Substitutions in an antibody Fv against a helix-turn-helix protein

The starting design is an antibody Fv that sits across helices and adjoining loops of its target, a helix-turn-helix protein. All structures and binding effects here are predictions from modelled interfaces, and none is measured.

Target: MPRNSASPLPPEVAARLEMLGARIRDARLRRKFRQVDLATRTKLSRSTIEAIERGSPDTAIGAYARALWVMGLDREIDLIADTALDAEGAALEYQPGERRVRVRKGLDNDF

Starting design: VH: QVQLQQSGADLVRPGASVKLSCTASGFEIDPRFIHWVKQRPEQGLEWIGRIFAFARDTKYAPKFQDKATLTADTSSNTAYLQLSSLTSEDTAVYYCGRLYDEDSWGQGTTLTVSS VL: DIVMTQSQKLMSTSVGDRVSITCKASQIVNLKLAWYQQKPGQSPKPLIYLASNRETGVPDRFTGSGSGTDFTLTINNVQSDDLADYFCLQTYSAPYTFGAGTKLELK

Here is the predicted structure of the unmutated complex.
């Protein structure tokens, strides 16, 4: 069994997903879609749409992306972890792609 | 792939009306916003408005409120721009397109209003 | 209405140069800024969306930057194929508005 399939998210992360679900629901309602209208167009079950709109962490990110795509909102995924918005992370790297994180299996002297 | 095929060039007299078409392939217009843009060399690109076909919801730039009418026919996957009371100021290339959500443009329809 | 100002109407350059085309919004548009390329007789070609994301098939020598009100399209290593008009578009608030365009030509 996957170790984290039953583990709860930190409450603040779970809350962000619930708010995402609420925003997806609002976007659907603004378009006058019933849940079945969105389910049909996404090729997802209505119960999956309900889970997305609750912000369920157990629903695949691909399902979220498909709902956004049907509603023309999928490009906003590109803002997540965007280099332009991660100014602190970008400042850690002068030469992107050249730095390798060294991983050792507990044996510092086996060179 | 995703395409927007627009109706051919048109030559019309002042005072007439015209209806330009924009047919989508590779996607359904029903759950999308279809935008219309006017282009003249000296005036540049001007956003006319957009339609959301599923809800028949329209928005227009104030300049085009009394000039343009946007409609759609989901069964033919086609959006329409109707222009009324044509004048020489309506001579332009008209584009349909998806803006922001998945950016693609039709090839444009040249409208010439000439007496 | 949000006015999009491209102060450079015409820019002359040489192959291999770096050029920067600016676009200034009269109000904050956050990241809802796109760049288009248009060649004579053609429809506008999308280049950049959300201020800095390249459209599929756009070479990496095209980069978009900026946020809020001040935006820049940078073309590194200009090629002759880059001769075109360049427009910004804001989609933050209707009516959506375009810049007047910047024409890029070779010397």
């Amino acid at each position: 069994m996957p170790r984290n399939s039953a583990s709860p998210l930190p409450p603040e992360v779970a809350a962000r997903l619930e708010m995402l679900g609420a925003r997806i629901r609002d976007a659907r309602l603004r378009r006058k879609f019933r849940q079945v209208d969105l389910a049909t167009r996404t090729k997802l079950s209505r119960s999956t749409i309900e889970a997305i709109e609750r912000g369920s962490p157990d629903t695949a990110i691909g399902a979220y992306a498909r709902a956004l795509w049907v509603m023309g909102l999928d490009r906003e995924i590109d803002l997540i972890a965007d280099t332009a918005l991660d100014a602190e992370g970008a400042a850690l790297e002068y030469q992107p792609g050249e730095r390798r994180v060294r991983v050792r299996k507990g044996l510092d002297n086996d060179f | 792939q995703v395409q927007l095929q627009q109706s051919g060039a048109d030559l019309v007299r002042p005072g007439a009306s015209v209806k330009l078409s924009c047919t989508a392939s590779g996607f359904e217009i029903d759950p999308r916003f279809i935008h219309w843009v006017k282009q003249r060399p000296e005036q540049g690109l001007e956003w006319i408005g957009r339609i959301f076909a599923f809800a028949r919801d329209t928005k227009y730039a104030p300049k085009f409120q009394d000039k343009a009418t946007l409609t759609a026919d989901t069964s033919s996957n086609t959006a329409y721009l109707q222009l009324s009371s044509l004048t020489s100021e309506d001579t332009a290339v008209y584009y349909c397109g998806r803006l922001y959500d998945e950016d693609s443009w039709g090839q444009g329809t040249t409208l010439t209003v000439s007496s | 209405d949000i006015v999009m100002t491209q102060s450079q109407k015409l820019m002359s350059t040489s192959v291999g140069d770096r050029v920067s085309i600016t676009c200034k919004a009269s109000q904050i548009v956050n990241l809802k800024l796109a760049w288009y390329q248009q060649k004579p007789g053609q429809s506008p070609k999308p280049l950049i969306y959300l201020a800095s994301n390249r459209e599929t098939g756009v070479p990496d020598r095209f980069t978009g930057s900026g946020s809020g009100t001040d935006f820049t399209l940078t073309i590194n290593n200009v090629q002759s194929d880059d001769l075109a008009d360049y427009f910004c578009l804001q989609t933050y608030s209707a009516p959506y508005t375009f810049g007047a365009g910047t024409k890029l030509e070779l010397k």

Numbering runs sequentially along each chain. Heavy-chain CDR-H1 and CDR-H2 cover the target's Arg31, Lys32, Phe33 and Arg41, and CDR-H1 also reaches Trp69 and Val70. CDR-H3 and the light chain meet the target from Gly72 to Leu85. Each design is built on and compared with the reference, the best design so far, which is initially the starting one.

The first design changes light-chain leucine 31 to phenylalanine and tyrosine 49 to phenylalanine, and is predicted to be deleterious. Position 31, in CDR-L1, touches the target's Leu85 with either side chain. Framework position 49 still lies against the target's Arg75 and Asp78, but without a hydroxyl it loses its hydrogen bond to Asp78. That is a plausible cost, though this pair cannot isolate it.

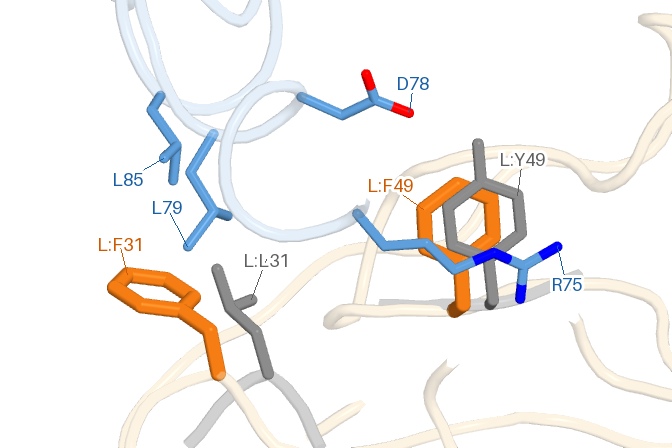
Light-chain tyrosine 49 and leucine 31 to phenylalanine near the target's Arg75, Asp78, Leu79 and Leu85, with old side chains gray, new ones orange and target residues blue. Throughout, dashed lines are the polar contacts of just the one model drawn; a bond that most other predictions lack is treated as absent in the text.

Heavy-chain phenylalanine 52 to glutamate, in CDR-H2, is predicted to be deleterious. Like the ring, glutamate rests against the target's Arg31, but it forms no salt bridge. Heavy-chain Pro31 gains contact with that arginine, while heavy-chain Phe54 loses the target's Arg41. The site seems to prefer nonpolar surface to an unpaired charge.

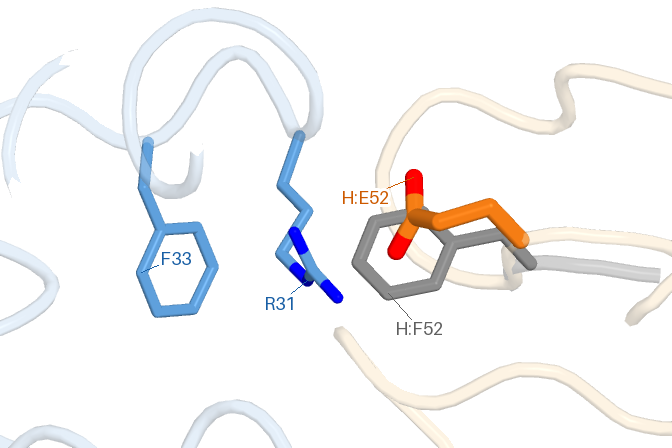
Heavy-chain phenylalanine 52 to glutamate beside the target's Arg31 and Phe33.

A deleterious effect is predicted for light-chain glutamate 55 to tryptophan, in CDR-L2. A salt bridge with the target's Arg75 gives way to simple packing, and heavy-chain Tyr100 and light-chain Leu50 lose contacts with the same arginine. Heavy-chain Glu102 also comes close to the target's like-charged Asp74. Aromatic bulk appears to be a poor exchange for the charge pair.

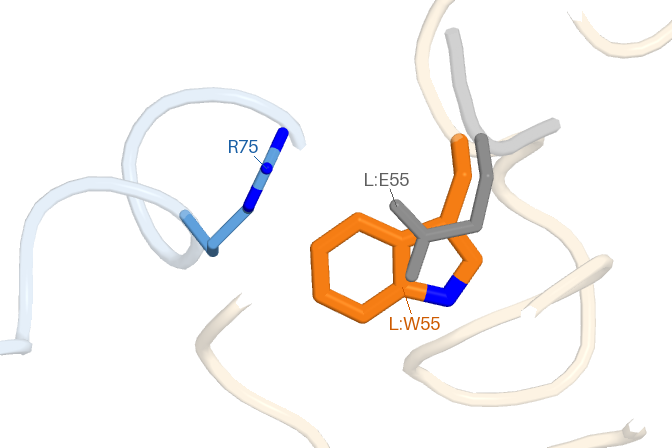
Light-chain glutamate 55 to tryptophan beside the target's Arg75.

Together, heavy-chain arginine 32 to serine and phenylalanine 54 to tyrosine are predicted to be deleterious. In the reference, this CDR-H1 arginine hydrogen-bonds to the backbone of the target's Trp69 and Val70, while the CDR-H2 ring lies against the target's Lys32, Phe33 and Arg41. Serine is probably too short for those bonds, but the variant has no reliable pose, and either substitution could be responsible.

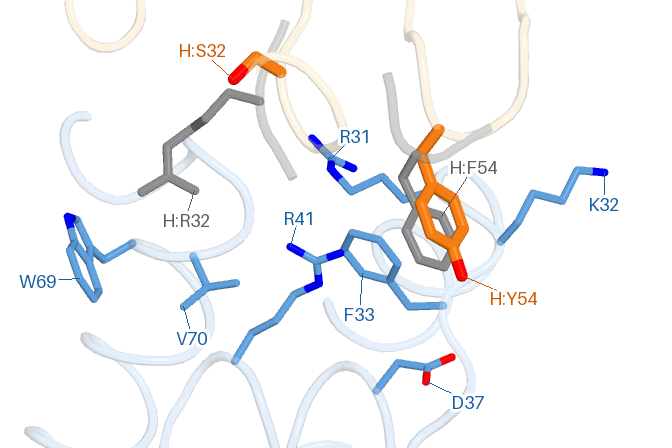
Heavy-chain arginine 32 to serine and phenylalanine 54 to tyrosine with the target's Lys32, Phe33, Arg41, Trp69 and Val70.

Heavy-chain phenylalanine 54 to isoleucine, on its own, is predicted to be deleterious. The complex is too uncertain to read new contacts from. Since isoleucine is also hydrophobic, the flat ring's fit against the target's Lys32, Phe33 and Arg41 may be what matters.

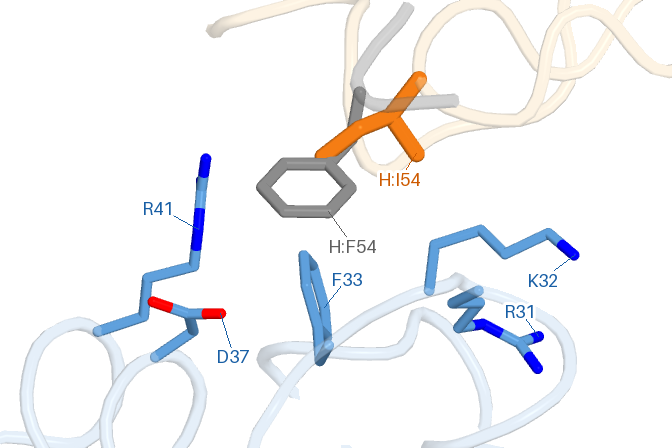
Heavy-chain phenylalanine 54 to isoleucine near the target's Lys32, Phe33 and Arg41.

For heavy-chain phenylalanine 52 to methionine, the prediction is neutral. Methionine keeps the contact with the target's Arg31 and adds its Phe33, although heavy-chain Glu102 again approaches the target's Asp74. A flexible nonpolar chain can apparently stand in for the ring. The reference is still the starting design.

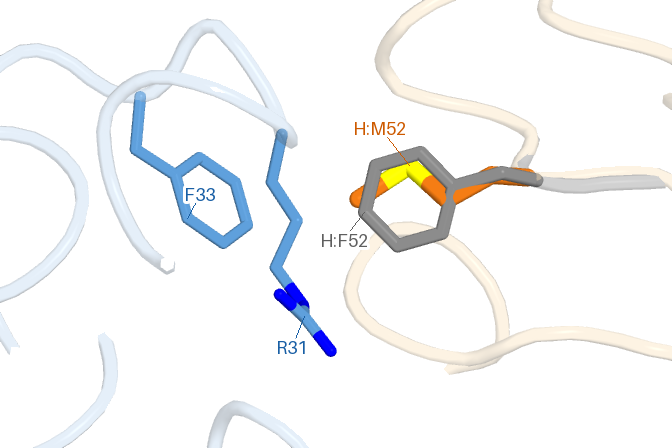
Heavy-chain phenylalanine 52 to methionine beside the target's Arg31 and Phe33.

Changing heavy-chain arginine 32 to glutamate and phenylalanine 33 to glutamate is predicted to be strongly deleterious. No dependable pose emerges. Glutamate cannot donate the arginine's hydrogen bonds to the target backbone. The replaced phenylalanine only grazes the target's Arg31, but it could support the shape of CDR-H1, so both changes may contribute.

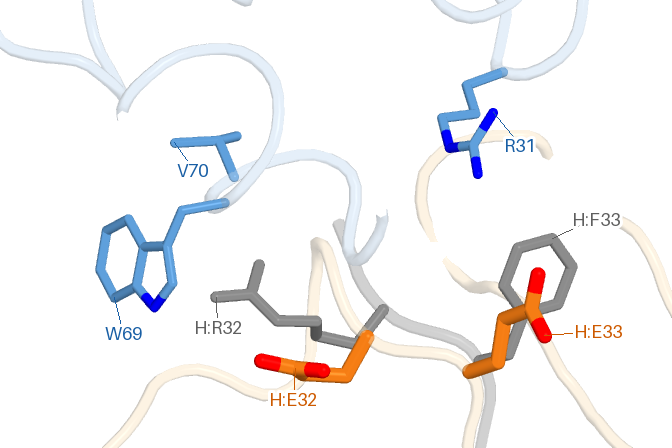
Heavy-chain arginine 32 and phenylalanine 33 to glutamate, laid onto the earlier design's pose near the target's Arg31, Trp69 and Val70.

Heavy-chain aspartate 103 to threonine, in CDR-H3, is predicted to be beneficial. Despite its complementary charge, the aspartate hardly reaches the target's Arg75. Threonine hydrogen-bonds to it, while the backbone bond from heavy-chain Tyr100 is lost. A well-placed hydroxyl seems worth more here than a loosely placed charge. This design becomes the reference.

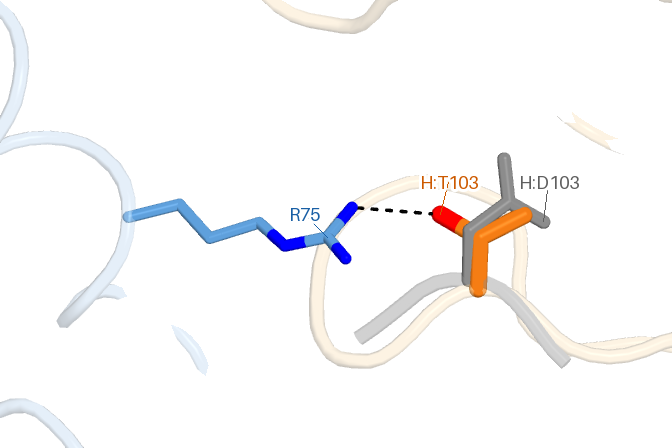
Heavy-chain aspartate 103 to threonine beside the target's Arg75.

The next design combines heavy-chain phenylalanine 52 to proline with tyrosine 100 to serine, and is predicted to be strongly deleterious. In the current reference, the phenylalanine touches the target's Arg31 and Phe33, and the CDR-H3 tyrosine packs against and hydrogen-bonds to its Glu76. Neither small replacement holds a stable contact. A new salt bridge from heavy-chain Glu28 to the target's Arg41 apparently cannot compensate for losses in two loops.

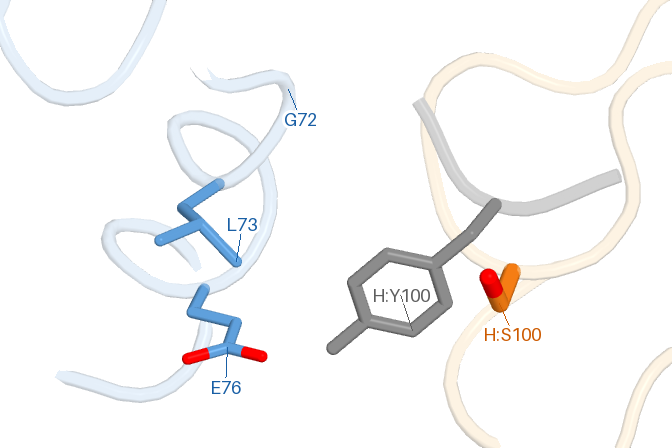
Heavy-chain tyrosine 100 to serine near the target's Gly72, Leu73 and Glu76.

A strongly deleterious effect is predicted for heavy-chain aspartate 101 to tryptophan, in CDR-H3. The aspartate touches the target's Gly72 and bonds through its backbone to Arg75. Tryptophan keeps both, bonds to the Gly72 backbone and spreads over Leu73, Arg75 and Glu76. However, heavy-chain Tyr100 loses its hydrogen bond and packing with the target's Glu76. The large ring may crowd out its neighbour, so extra contact need not mean a better interface.

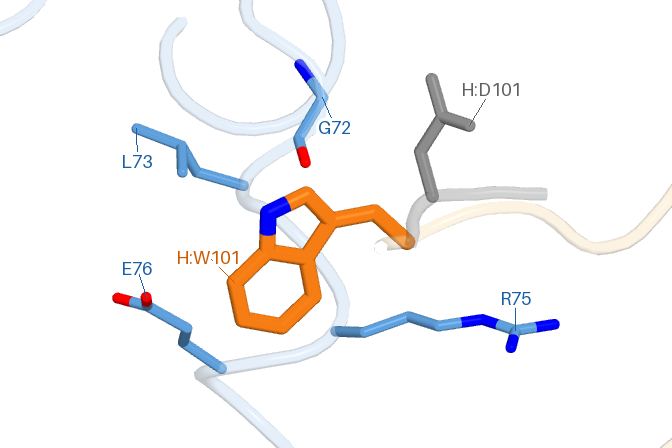
Heavy-chain aspartate 101 to tryptophan with the target's Gly72, Leu73, Arg75 and Glu76.

Heavy-chain arginine 32 to leucine, paired with light-chain leucine 50 to isoleucine, is predicted to be strongly deleterious. The pose cannot be trusted. A leucine side chain cannot bond to the target's Val70 backbone as the arginine does, and isoleucine's branching may alter how CDR-L2 meets the target's Arg75 and Leu79. The two effects cannot be separated.

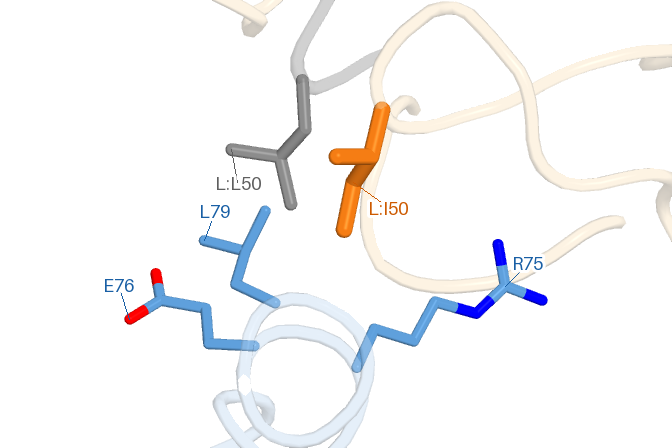
Light-chain leucine 50 to isoleucine near the target's Arg75, Glu76 and Leu79.

With heavy-chain arginine 32 to glutamine and light-chain tyrosine 49 to isoleucine, the prediction is strongly deleterious. Again the pose is unresolved. Glutamine can donate hydrogen bonds but lacks arginine's reach and charge, and isoleucine has no hydroxyl for the target's Asp78. Every design lacking this arginine fares poorly, though each carries a second substitution.

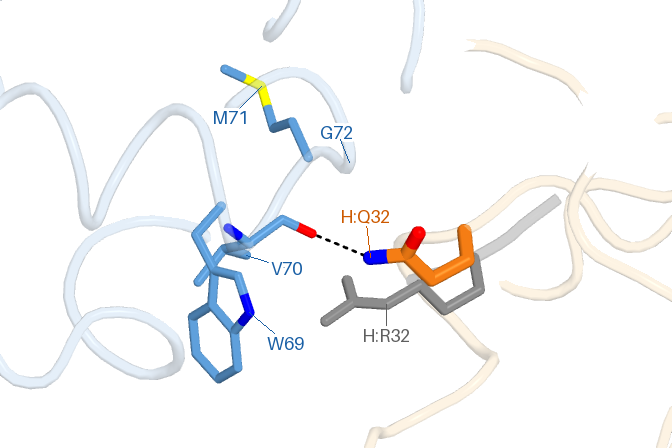
Heavy-chain arginine 32 to glutamine near the target's Trp69, Val70, Met71 and Gly72.

Heavy-chain proline 31 to methionine together with light-chain asparagine 53 to phenylalanine is predicted to be beneficial. In CDR-H1, methionine keeps proline's contact with the target's Arg41 and adds its Phe33. In CDR-L2, the asparagine only brushes the target's Asp78 and Asp82, whereas phenylalanine packs against both and against Leu79. Heavy-chain Glu28 also gains a salt bridge to the target's Arg41, though a few contacts lapse elsewhere. Better cover of hydrophobic residues may explain the gain, and the pair joins heavy-chain Thr103 in the reference.

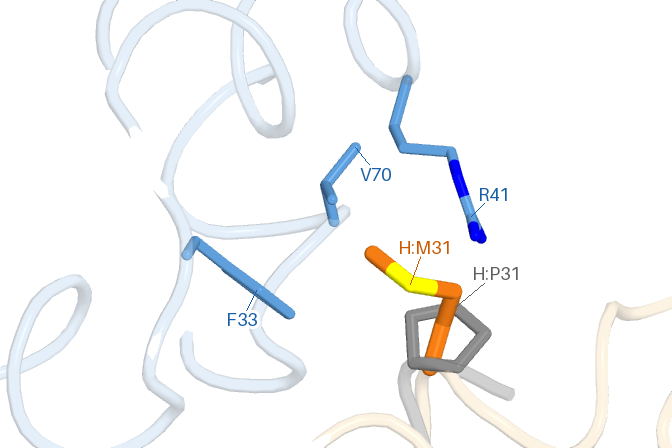
Heavy-chain proline 31 to methionine near the target's Phe33, Arg41 and Val70.

Light-chain leucine 50 to glutamine is predicted to be neutral. In this reference the leucine makes only glancing contacts. Glutamine bonds to the backbone of the target's Arg75 and packs against Leu79, while heavy-chain Tyr100 loses its packing with the target's Glu76. These changes may cancel, and the leucine stays.

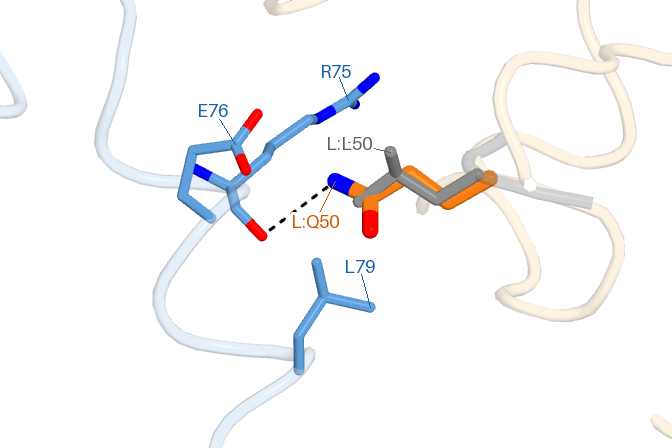
Light-chain leucine 50 to glutamine beside the target's Arg75, Glu76 and Leu79.

Light-chain tyrosine 49 to phenylalanine, now alone, is predicted to be deleterious. The ring still lies against the target's Arg75, but the hydrogen bond to Asp78 disappears. Since only the hydroxyl is removed, that bond is the likely reason tyrosine is preferred.

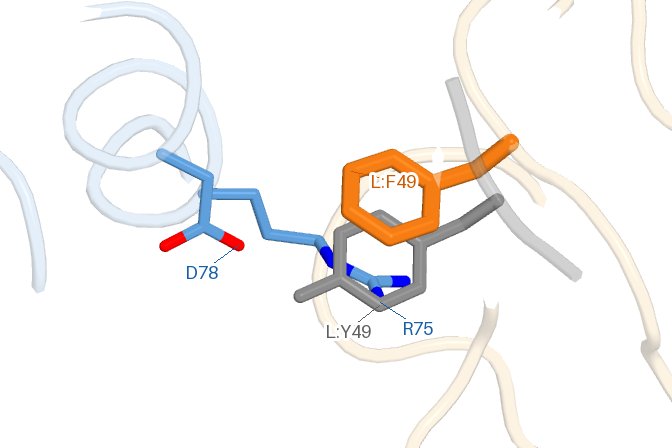
Light-chain tyrosine 49 to phenylalanine beside the target's Arg75 and Asp78.

A beneficial effect is predicted for heavy-chain methionine 31 to isoleucine combined with phenylalanine 52 to tyrosine. Isoleucine keeps the target's Phe33 but releases Arg41, and tyrosine keeps the target's Arg31 but releases Phe33. Heavy-chain Arg32 shifts its packing from the target's Gly72 to Val70. These contacts do not explain the gain, and neither substitution can be credited alone. Both enter the reference.

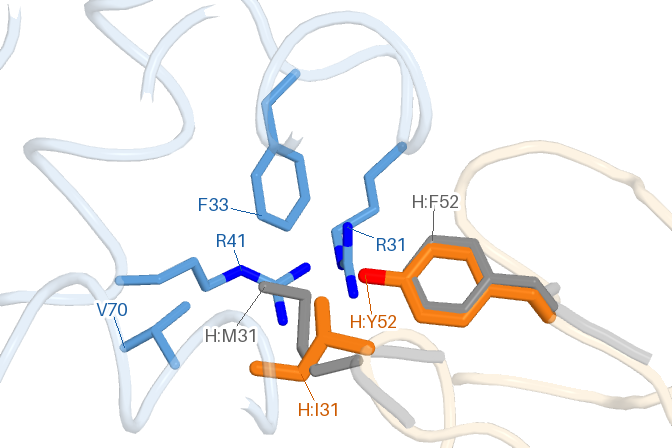
Heavy-chain methionine 31 to isoleucine and phenylalanine 52 to tyrosine with the target's Arg31, Phe33, Arg41 and Val70.

Light-chain tyrosine 49 to histidine with glutamate 55 to tyrosine is predicted to be deleterious. Both new rings touch the target's Arg75, but the hydrogen bond to Asp78 and the original salt bridge are gone. The pose shifts, and although heavy-chain Glu102 now pairs with the target's Arg75, heavy-chain Tyr100 and Thr103 lose hydrogen bonds. Once more, packing seems unable to replace these polar contacts.

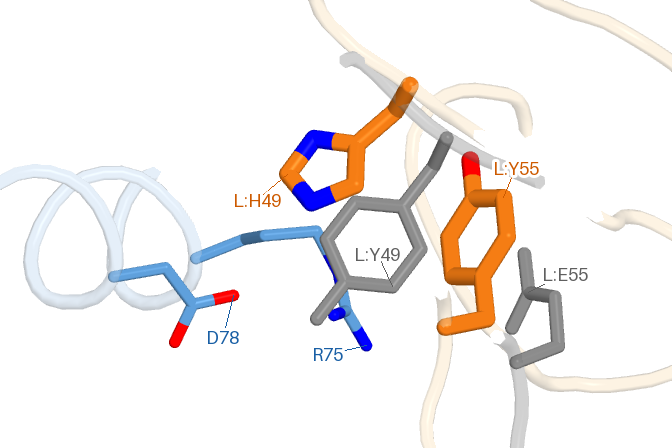
Light-chain tyrosine 49 to histidine and glutamate 55 to tyrosine beside the target's Arg75 and Asp78.

The best design overall therefore carries heavy-chain Ile31, Tyr52 and Thr103 and light-chain Phe53. It is predicted to be a large improvement on the start, and its interface is modelled with confidence.

Final design: VH: QVQLQQSGADLVRPGASVKLSCTASGFEIDIRFIHWVKQRPEQGLEWIGRIYAFARDTKYAPKFQDKATLTADTSSNTAYLQLSSLTSEDTAVYYCGRLYDETSWGQGTTLTVSS VL: DIVMTQSQKLMSTSVGDRVSITCKASQIVNLKLAWYQQKPGQSPKPLIYLASFRETGVPDRFTGSGSGTDFTLTINNVQSDDLADYFCLQTYSAPYTFGAGTKLELK

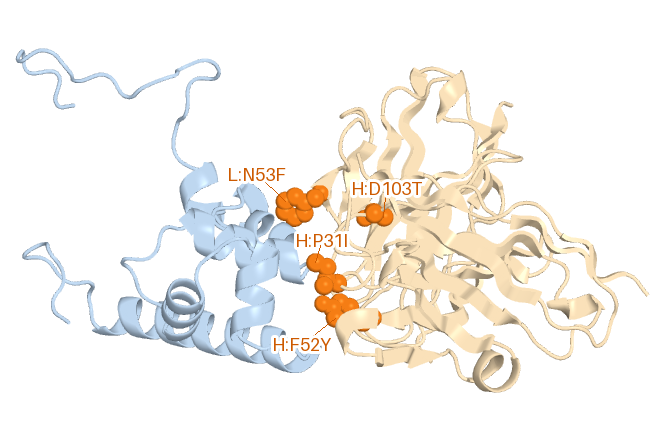
The whole final complex, with the target pale blue, the binder pale orange and side chains that differ from the start as orange spheres.

The predictions favor a polar network around the target's Arg75, Glu76 and Asp78. Light-chain Glu55 supplies the salt bridge to Arg75, heavy-chain Thr103 a hydrogen bond to it, and heavy-chain Tyr100 and light-chain Tyr49 bonds to Glu76 and Asp78 respectively. They also favor keeping heavy-chain Arg32 against the target's Trp69 and Val70 backbone, although it is never changed alone.

Around the target's Arg31, Lys32 and Phe33, the predictions favor phenylalanine at heavy-chain 54, an aromatic residue or methionine at 52, and a hydrophobic residue at 31, with heavy-chain Glu28 and Asp30 pairing with the target's Arg41. A ring at light-chain 53 covers the target's Leu79, though its benefit, like that of heavy-chain 31 and 52, is seen only in combination. The predictions argue against glutamate at heavy-chain 52, isoleucine at 54, tryptophan's bulk at 101, and trading the polar groups of light-chain 49 and 55 for packing alone.